Q: What surface of the target, a thermonuclease family protein from Oricola cellulosilytica, does this minibinder cover?

Target: MPVCGSGRRFNCVVDGDTLWVDGEKIRVANIDAPEVRGRCGRESVLAAEATRRLGHLLDRKPISIRALGSDRFGRTLAVVATPDGDVGEALVRQQLAVRWRGRREPASTLCAG

Starting binder: MLEEVRRQLSRYLGPKSRFAVRAIFEFEEGGKTLVRVSFVDQDGYKRIIVYDKATGDVELLGKRYLPRRKREEARARMQ

Computed backbone of the complex, before any changes:
């Protein structure tokens, strides 16, 4: 799945925990990925890698989405999987995301060398 | 979820139908669990079906079917 460009968003990856599937904006449940415009260079590098990895995990595979509800921004909060497994768990296992604990991961965790 | 979806599509489209599932959305609406499936049929058209997970009843049949024009073009090529 390609990274989103500036045009119409239908099937593309925004970042490591956000994507568009069939015109619906999806937030991957239970994880927090590094921000693309990160608080430090390391966060930005990890964000780029997480984004590419999510796209790779979804490439040429049927995508299963179990909606859990909407978040405060109107995104569909969902568990996202392929035949190879849960994509959120894959990113956590690859150290490209952390488990969501009800708040954003502190900068000290991502930016400490 | 994918195997169940494939079974349901085969029942709906016919046991000899070929298709490729692209996306499966399972969601709650009006006290029902609905499944929306985006797939590509054997002619390469994108189609959408929505069905009730508990009953298998179709709630919505996608409007992306083979246009008459494309059917006519395919027949012409077979001559």
């Amino acid at each position: 799945m390609p990274v989103c460009g500036s045009g119409r968003r239908f099937n593309c990856v925004v970042d490591g925990d956000t994507l568009w599937v069939d015109g619906e904006k999806i937030r991957v449940a239970n994880i927090d990925a590094p921000e693309v415009r990160g608080r430090c260079g390391r966060e930005s590098v990890l964000a780029a890698e997480a984004t590419r990895r999510l796209g790779h995990l979804l490439d040429r595979k049927p995508i299963s989405i179990r909606a859990l509800g909407s978040d405060r921004f109107g995104r569909t909060l969902a568990v996202v999987a392929t035949p190879d497994g849960d994509v959120g768990e894959a990113l956590v296992r690859q150290q490209l995301a952390v488990r969501w604990r009800g708040r954003r991961e502190p900068a000290s965790t991502l930016c400490a060398g | 979820m994918l195997e169940e979806v494939r079974r349901q599509l085969s029942r709906y489209l016919g046991p000899k139908s070929r298709f490729a599932v692209r996306a499966i959305f399972e969601f709650e609406e009006g006290g029902k669990t609905l499944v929306r499936v985006s797939f590509v049929d054997q002619d390469g058209y994108k189609r959408i079906i929505v069905y009730d997970k508990a009953t298998g009843d179709v709630e919505l049949l996608g409007k992306r079917y083979l246009p008459r024009r494309k059917r006519e073009e395919a027949r012409a090529r077979m001559q």

A: An exposed strand edge, from target Ile63 to Ala67, which pairs with the binder's first strand, plus neighbouring Pro62, Val21, Asp22 and Glu24. Every structure and outcome here is computed, and nothing is measured in a lab. Each trial mutates the parent sequence, the best binder so far.

Q: The first trial makes A23S, I24T, F25I and E26Y. Ala23 grazes the target, Ile24 and Glu26 pair with its strand, Phe25 rests on its Val21, Glu24 and Ile65, and Glu26 also salt-bridges its Arg66. How does this stack up against the parent sequence?

A: Far behind in predicted binding, with no reliable pose. Rewriting so much of the pairing strand probably disrupts it.

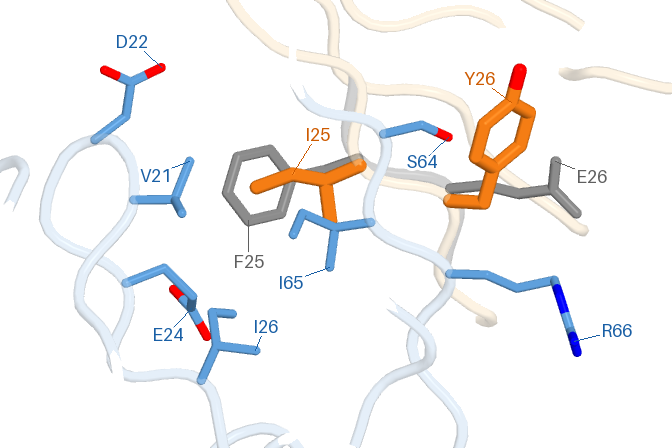
E26Y and F25I near target Glu24, Ile65 and Arg66, with old side chains gray, new ones orange and target residues blue. These views use one predicted model apiece and draw its polar contacts as dashes; only those that persist from model to model count as bonds in the text.

Q: Val5 has no lasting target contact, and Arg22 bonds through its backbone to target Ile63. Do V5A and R22L do anything to binding?

A: Yes, they are predicted to strengthen it, and both are carried forward. Leu22 keeps the backbone bond. Binder Met1 gains target Ile65, while Phe25 trades target Val21 for Ala67 and Thr76. The binder may seat better, though neither mutation can be credited alone.

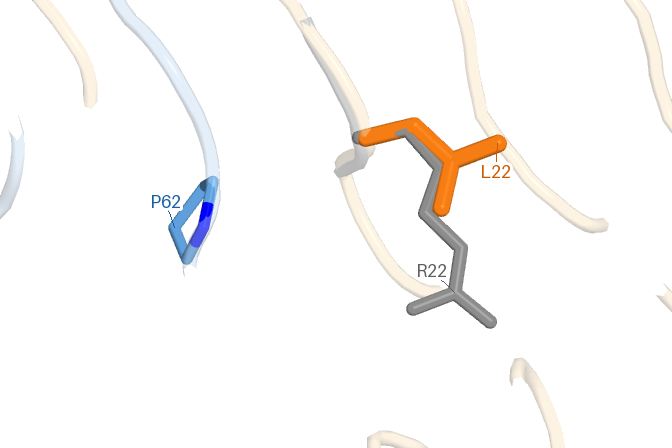
R22L beside target Pro62.

Q: Phe25 and Glu26 hold the target's strand, Phe27 brushes its Ala67, and Lys70 has no stable contact. Following F25N, E26M, F27W and K70E, how does the binder compare?

A: It is predicted to bind far worse. Asn25 hydrogen-bonds to target Glu24 but loses Ala67 and Thr76. Met26 keeps the backbone pairing but cannot salt-bridge target Arg66. Both losses may contribute.

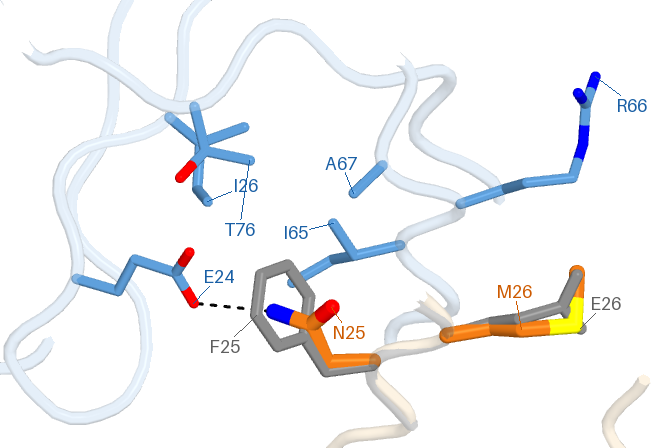
F25N and E26M near target Glu24, Ile65 and Arg66.

Q: Binder Val21 rests on target Pro62. With V21S, plus K70S away from the interface, is the binder stronger or weaker?

A: Much weaker, by prediction. Neither serine holds a target contact. Proline's ring offers a nonpolar surface, which a small, polar serine probably covers poorly.

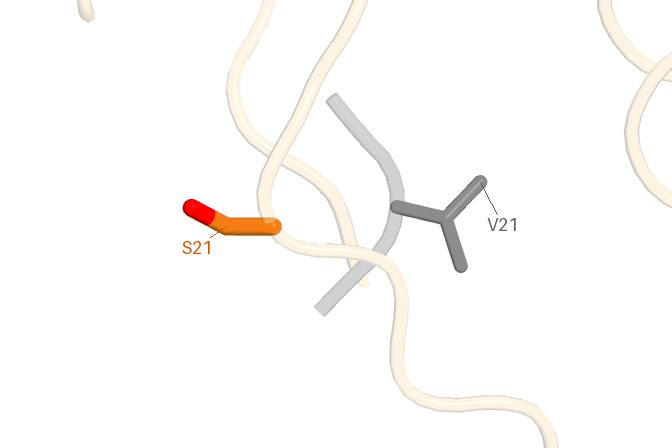
V21S, with the old binder laid onto the new pose and no target residue close enough to draw.

Q: Leu2 touches target Pro62, Leu22 and Ile24 pair with the target's strand, and Ser38 hydrogen-bonds to its Asp22. Where does a variant with L2M, L22I, I24M and S38F stand?

A: Behind the parent sequence, as modelled. The pairing survives and Met24 adds target Ser64, but Phe38 lies against Asp22 with no hydrogen bond to offer. Binder Met1 and Phe25 also lose their recently gained contacts, suggesting poorer seating.

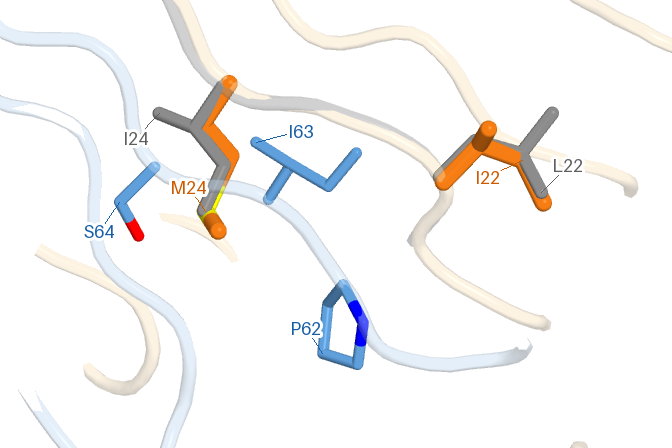
I24M and L22I near target Pro62, Ile63 and Ser64.

Q: Besides Ile24's pairing, Arg36 grazes target Glu24, while Ser38 and Lys46 engage target Asp22, the lysine through a salt bridge. Do I24V, R36E, S38I and K46D affect binding?

A: Yes, they are predicted to weaken it greatly, and no dependable pose emerges. Putting acids opposite an acidic patch, while removing its hydrogen-bond partners, probably causes repulsion.

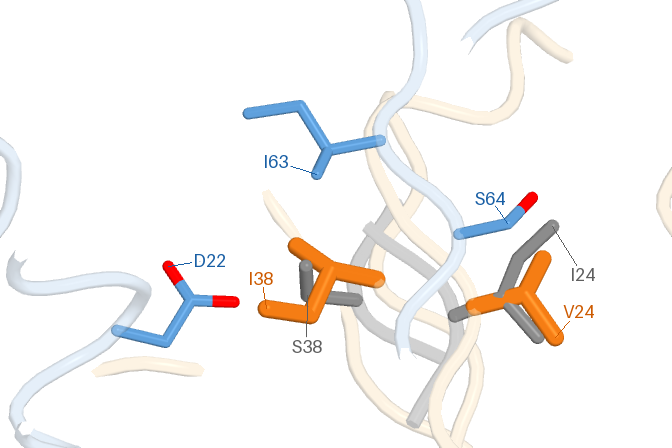
S38I and I24V near target Asp22, Ile63 and Ser64, with the variant laid onto the earlier pose.

Q: Leu22 bonds to target Ile63, and Arg36 only skims target Glu24. How does the binder fare after L22A and R36Q?

A: It is expected to bind worse. Ala22 keeps the backbone bond, but Gln36 loses touch, and Phe25 slips from target Ala67 and Thr76 toward Val21. Binder Arg68 picks up a salt bridge to Glu24, apparently too little to compensate.

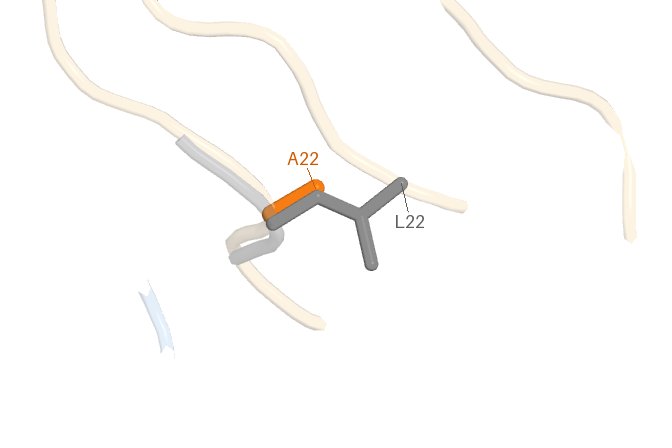
L22A, with no target residue close enough to draw.

Q: Phe25 covers target Glu24, Ile65, Ala67 and Thr76, and Glu26 salt-bridges target Arg66. Would F25S with E26M make a stronger or weaker binder?

A: Far weaker in the prediction, which finds no trustworthy pose. Losing both a large nonpolar side chain and a charge pair may leave the strand poorly anchored.

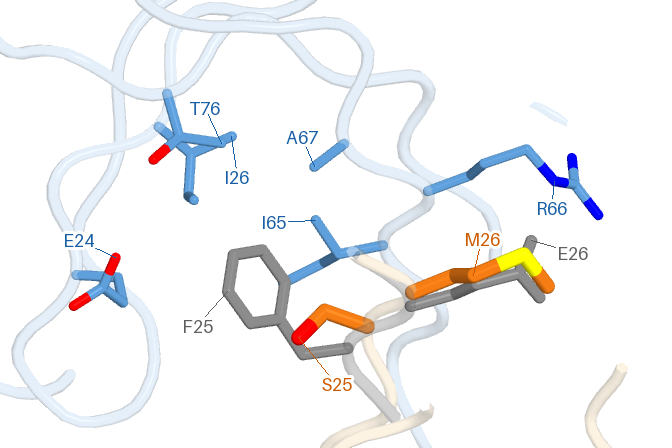
F25S and E26M near target Glu24, Ile65 and Arg66, with the variant laid onto the earlier pose.

Q: Met1 lies along target Ser64, Ile65 and Arg66, Phe25 covers its usual patch, Ser38 bonds to target Asp22, and Lys70 is uninvolved. How do M1Q, F25K, S38M and K70Y stack up?

A: Far behind in predicted binding. Lys25 salt-bridges target Glu24 but gives up Ala67 and Thr76, Gln1 hardly reaches the target, and Met38 touches Asp22 without a hydrogen bond. The new charge pair seemingly cannot repay these losses.

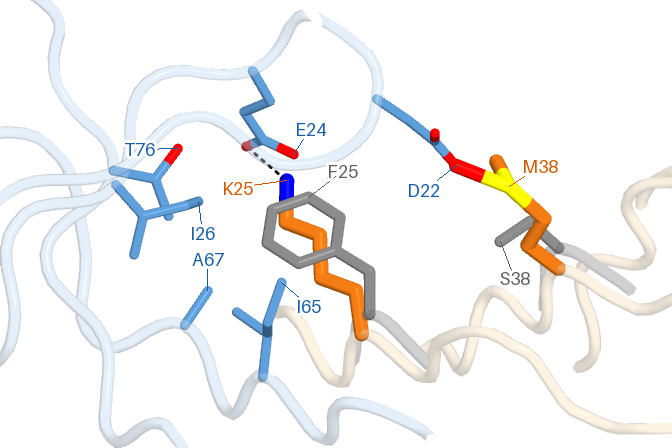
F25K and S38M near target Asp22, Glu24 and Ile65.

Q: Ile24 pairs with target Ile63 and Ile65, and Phe25 sits against the latter. Do I24V and F25H change binding?

A: Yes, they weaken it in the prediction. Val24 preserves the pairing, and His25 hydrogen-bonds to target Glu24 while still touching Ile65. Binder Val21, however, leaves target Pro62. A polar ring may suit this partly nonpolar patch less well.

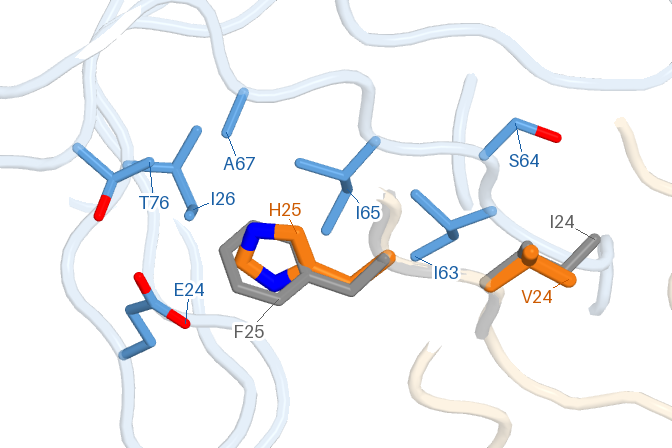
F25H and I24V near target Glu24, Ile63 and Ile65.

Q: Binder Val21 sits on target Pro62. Following V21I alone, how does the binder compare?

A: It is predicted to bind better, and Ile21 joins the parent sequence. It still rests on Pro62, while Phe25 gains target Ile26 and binder Glu26 loses some packing against target Arg66. One extra carbon on a similarly branched side chain probably improves the fit.

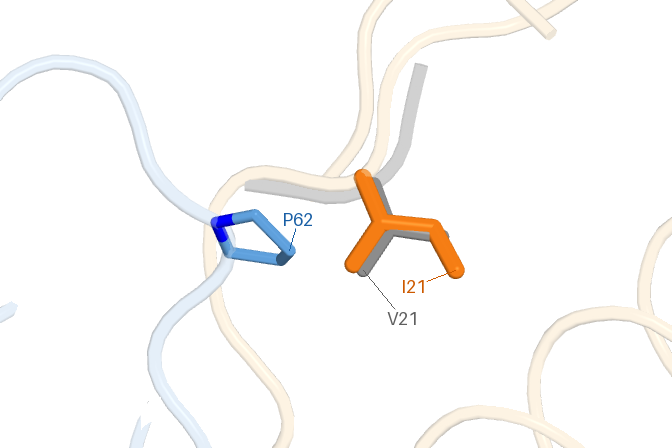
V21I beside target Pro62.

Q: Met1 and Ile24 contact the target's strand, Phe25 spans its Glu24, Ile26, Ile65, Ala67 and Thr76, and Phe27 grazes its Ala67. Would M1S, I24L, F25Y and F27Y give a stronger or weaker binder?

A: Weaker, as computed. Leu24 adds target Ser64, and Tyr25 hydrogen-bonds to Thr76 but leaves Glu24 and Ile26. Ser1 lets go of the target, so lost nonpolar cover may outweigh the new bond.

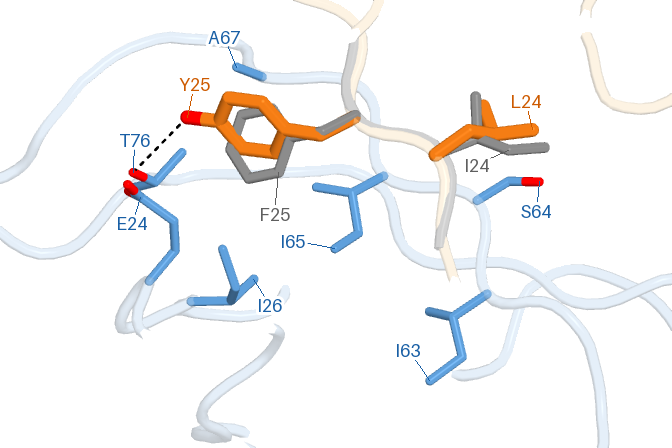
F25Y and I24L near target Ser64, Ile65 and Thr76.

Q: Arg77, in the binder's second helix, lies against target Arg60 and Lys61 and hydrogen-bonds to the latter's backbone. Where does R77Y stand?

A: Behind the parent sequence in predicted binding. Tyr77 keeps only Arg60. Despite the positive charges nearby, arginine seems to suit this loop, perhaps because its long, flexible side chain can follow the surface and reach the backbone.

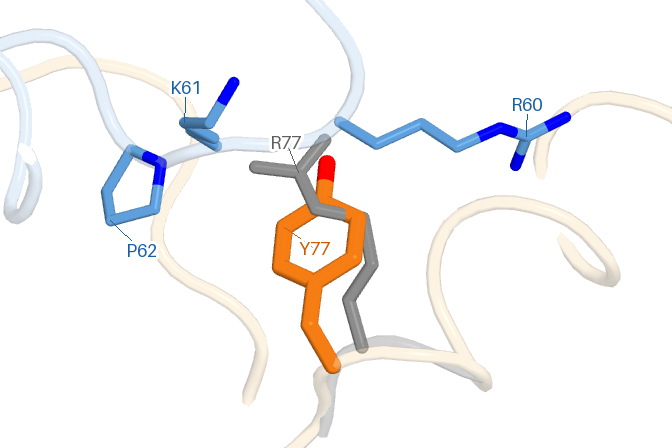
R77Y near target Arg60, Lys61 and Pro62.

Q: Lys46 salt-bridges target Asp22, while Gln8, Leu13 and Tyr51 have no lasting target contacts. Do Q8I, L13F, K46Y and Y51F do anything to binding?

A: Yes, they are expected to weaken it. Tyr46 only brushes target Phe10 and Asp22. Binder Ile21 leaves target Pro62, and Phe25 leaves Ala67 and Thr76. The missing salt bridge is a plausible cause, though the other mutations could shift the fold.

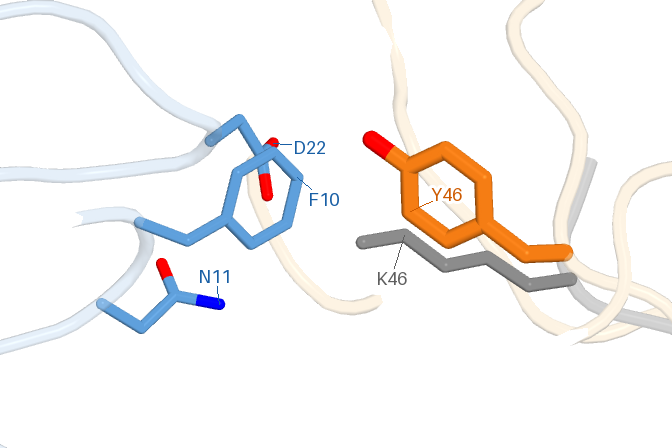
K46Y near target Phe10, Asn11 and Asp22.

Q: Ile21 covers target Pro62, and Arg77 holds target Arg60 and Lys61. How does the binder compare after I21M and R77A?

A: It binds worse in the model. Met21 scarcely meets Pro62, and Ala77 loses the loop. Methionine may lack the compact shape needed, while alanine is probably too short.

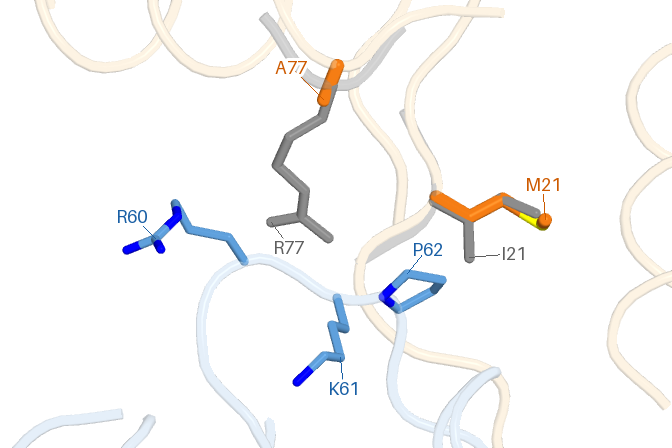
R77A and I21M near target Arg60, Lys61 and Pro62.

Q: Ile21 touches target Pro62, Ile24 pairs with the strand, and Arg36 and Lys46 salt-bridge target Glu24 and Asp22 respectively. With I21F, I24V, R36L and K46H, is the binder stronger or weaker?

A: Predicted to be much weaker, without a convincing pose. The acidic patch loses both positive partners, and phenylalanine may crowd Pro62, but these effects cannot be separated.

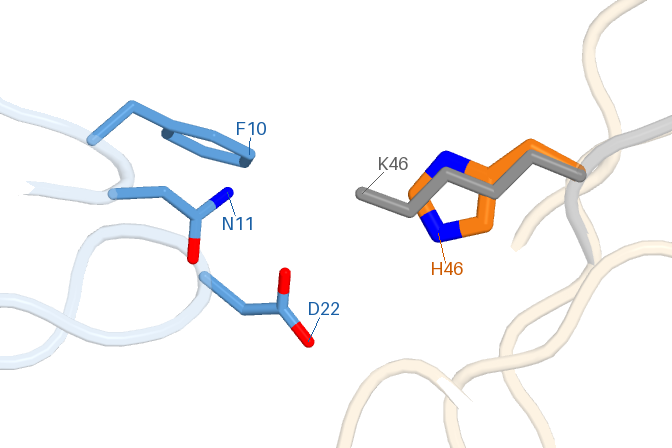
K46H near target Phe10, Asn11 and Asp22, with the variant laid onto the earlier pose.

Q: Phe25 reaches across target Glu24, Ile26, Ile65, Ala67 and Thr76, whereas Gly62, Tyr65 and Glu73 of the binder have no stable target contacts. How do F25L, G62S, Y65R and E73A stack up?

A: Ahead in predicted binding, so all are carried forward. Leu25 touches just Glu24 and Ile65, and binder Arg36 swaps its salt bridge for a hydrogen bond to target Val21's backbone. These contacts do not explain the gain, which could come partly from the mutations outside the interface.

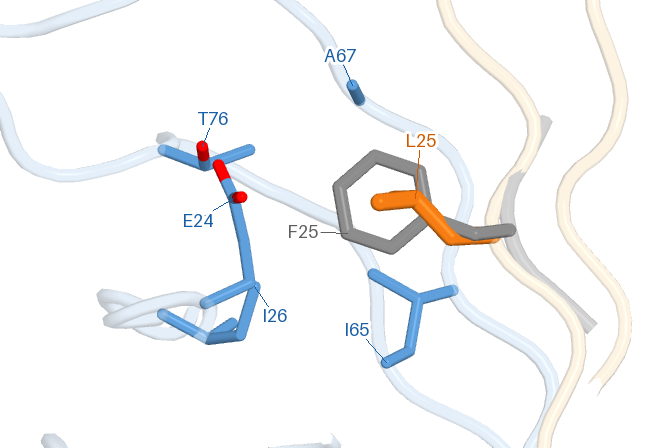
F25L near target Glu24, Ile65 and Ala67.

Q: Met1 lies on target Ser64, Ile65 and Arg66, and Leu2 on Pro62. Do M1V and L2A affect binding?

A: Yes, the prediction is that they weaken it. Val1 loses contact, and Ala2 merely skims Ser64. Shorter side chains probably leave this surface uncovered.

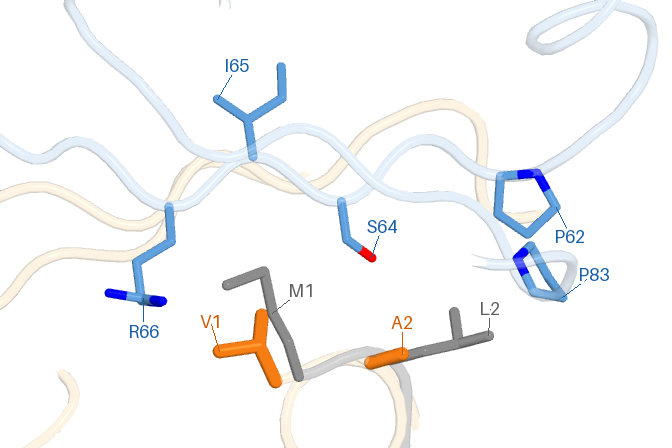
M1V and L2A near target Pro62, Ser64, Ile65 and Arg66.

Q: Leu2 touches target Pro62, Ala23 grazes target Val21, Asp22 and Ile63, Leu25 meets target Glu24 and Ile65, and Arg77 lies on target Arg60 and Lys61. Following L2I, A23G, L25F and R77W, how does the binder compare?

A: It is predicted to bind far worse. Ile2 keeps Pro62, Phe25 regains Ala67 and Thr76, and Trp77 adds Pro62, although Arg36 loses its bond to the target's backbone. The added contacts do not account for this outcome; flexible Gly23 may loosen the pairing strand.

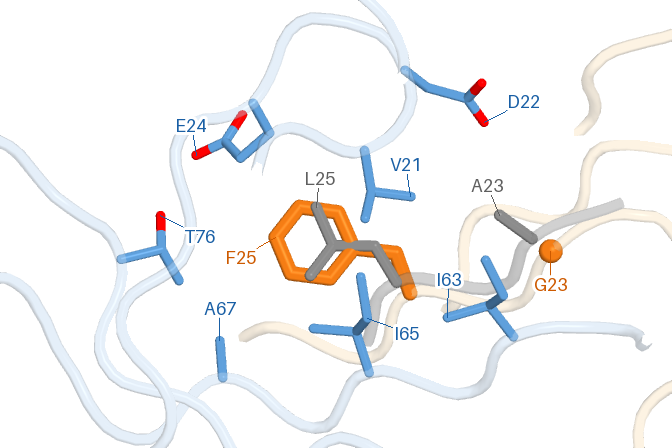
L25F and A23G near target Val21, Glu24, Ile63 and Ile65.

Q: Which design comes out best overall?

A: The one carrying V5A, V21I, R22L, F25L, G62S, Y65R and E73A. It has a confidently modelled interface and is predicted to bind far better than the starting binder.

Final binder: MLEEARRQLSRYLGPKSRFAILAILEFEEGGKTLVRVSFVDQDGYKRIIVYDKATGDVELLSKRRLPRRKREAARARMQ

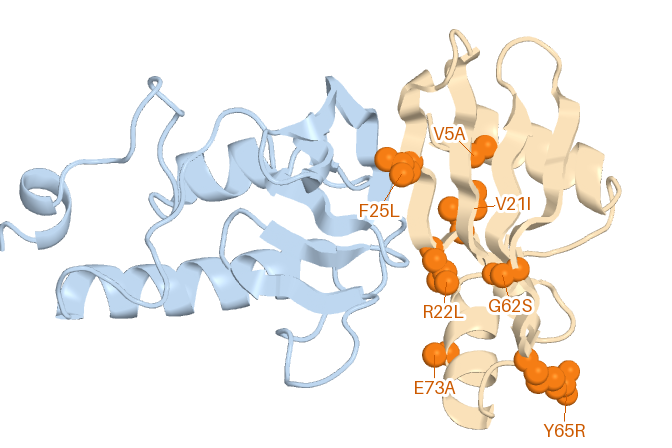
The whole final complex, with the target pale blue, the binder pale orange and side chains that differ from the start as orange spheres.

Q: What does this target want from a binder?

A: The predictions favor a strand whose backbone, at binder positions 22, 24 and 26, pairs with target Ile63, Ile65 and Ala67. Nonpolar side chains flank that pairing: Ile21 and Leu2 on target Pro62, Met1 along the target's strand, and leucine or phenylalanine at 25 on Ile65.

Polar partners surround this core: Glu26 for target Arg66, Ser38 and Lys46 for target Asp22, Arg36 near target Val21 and Glu24, and Arg77 along target Arg60 and Lys61.

The predictions disfavor polar residues at binder positions 21 and 25, shorter side chains at 1 and 2, glycine at 23, acids facing the acidic patch, and replacing Arg77. Only V21I and R77Y appear alone, so the other preferences are inferred from combined mutations.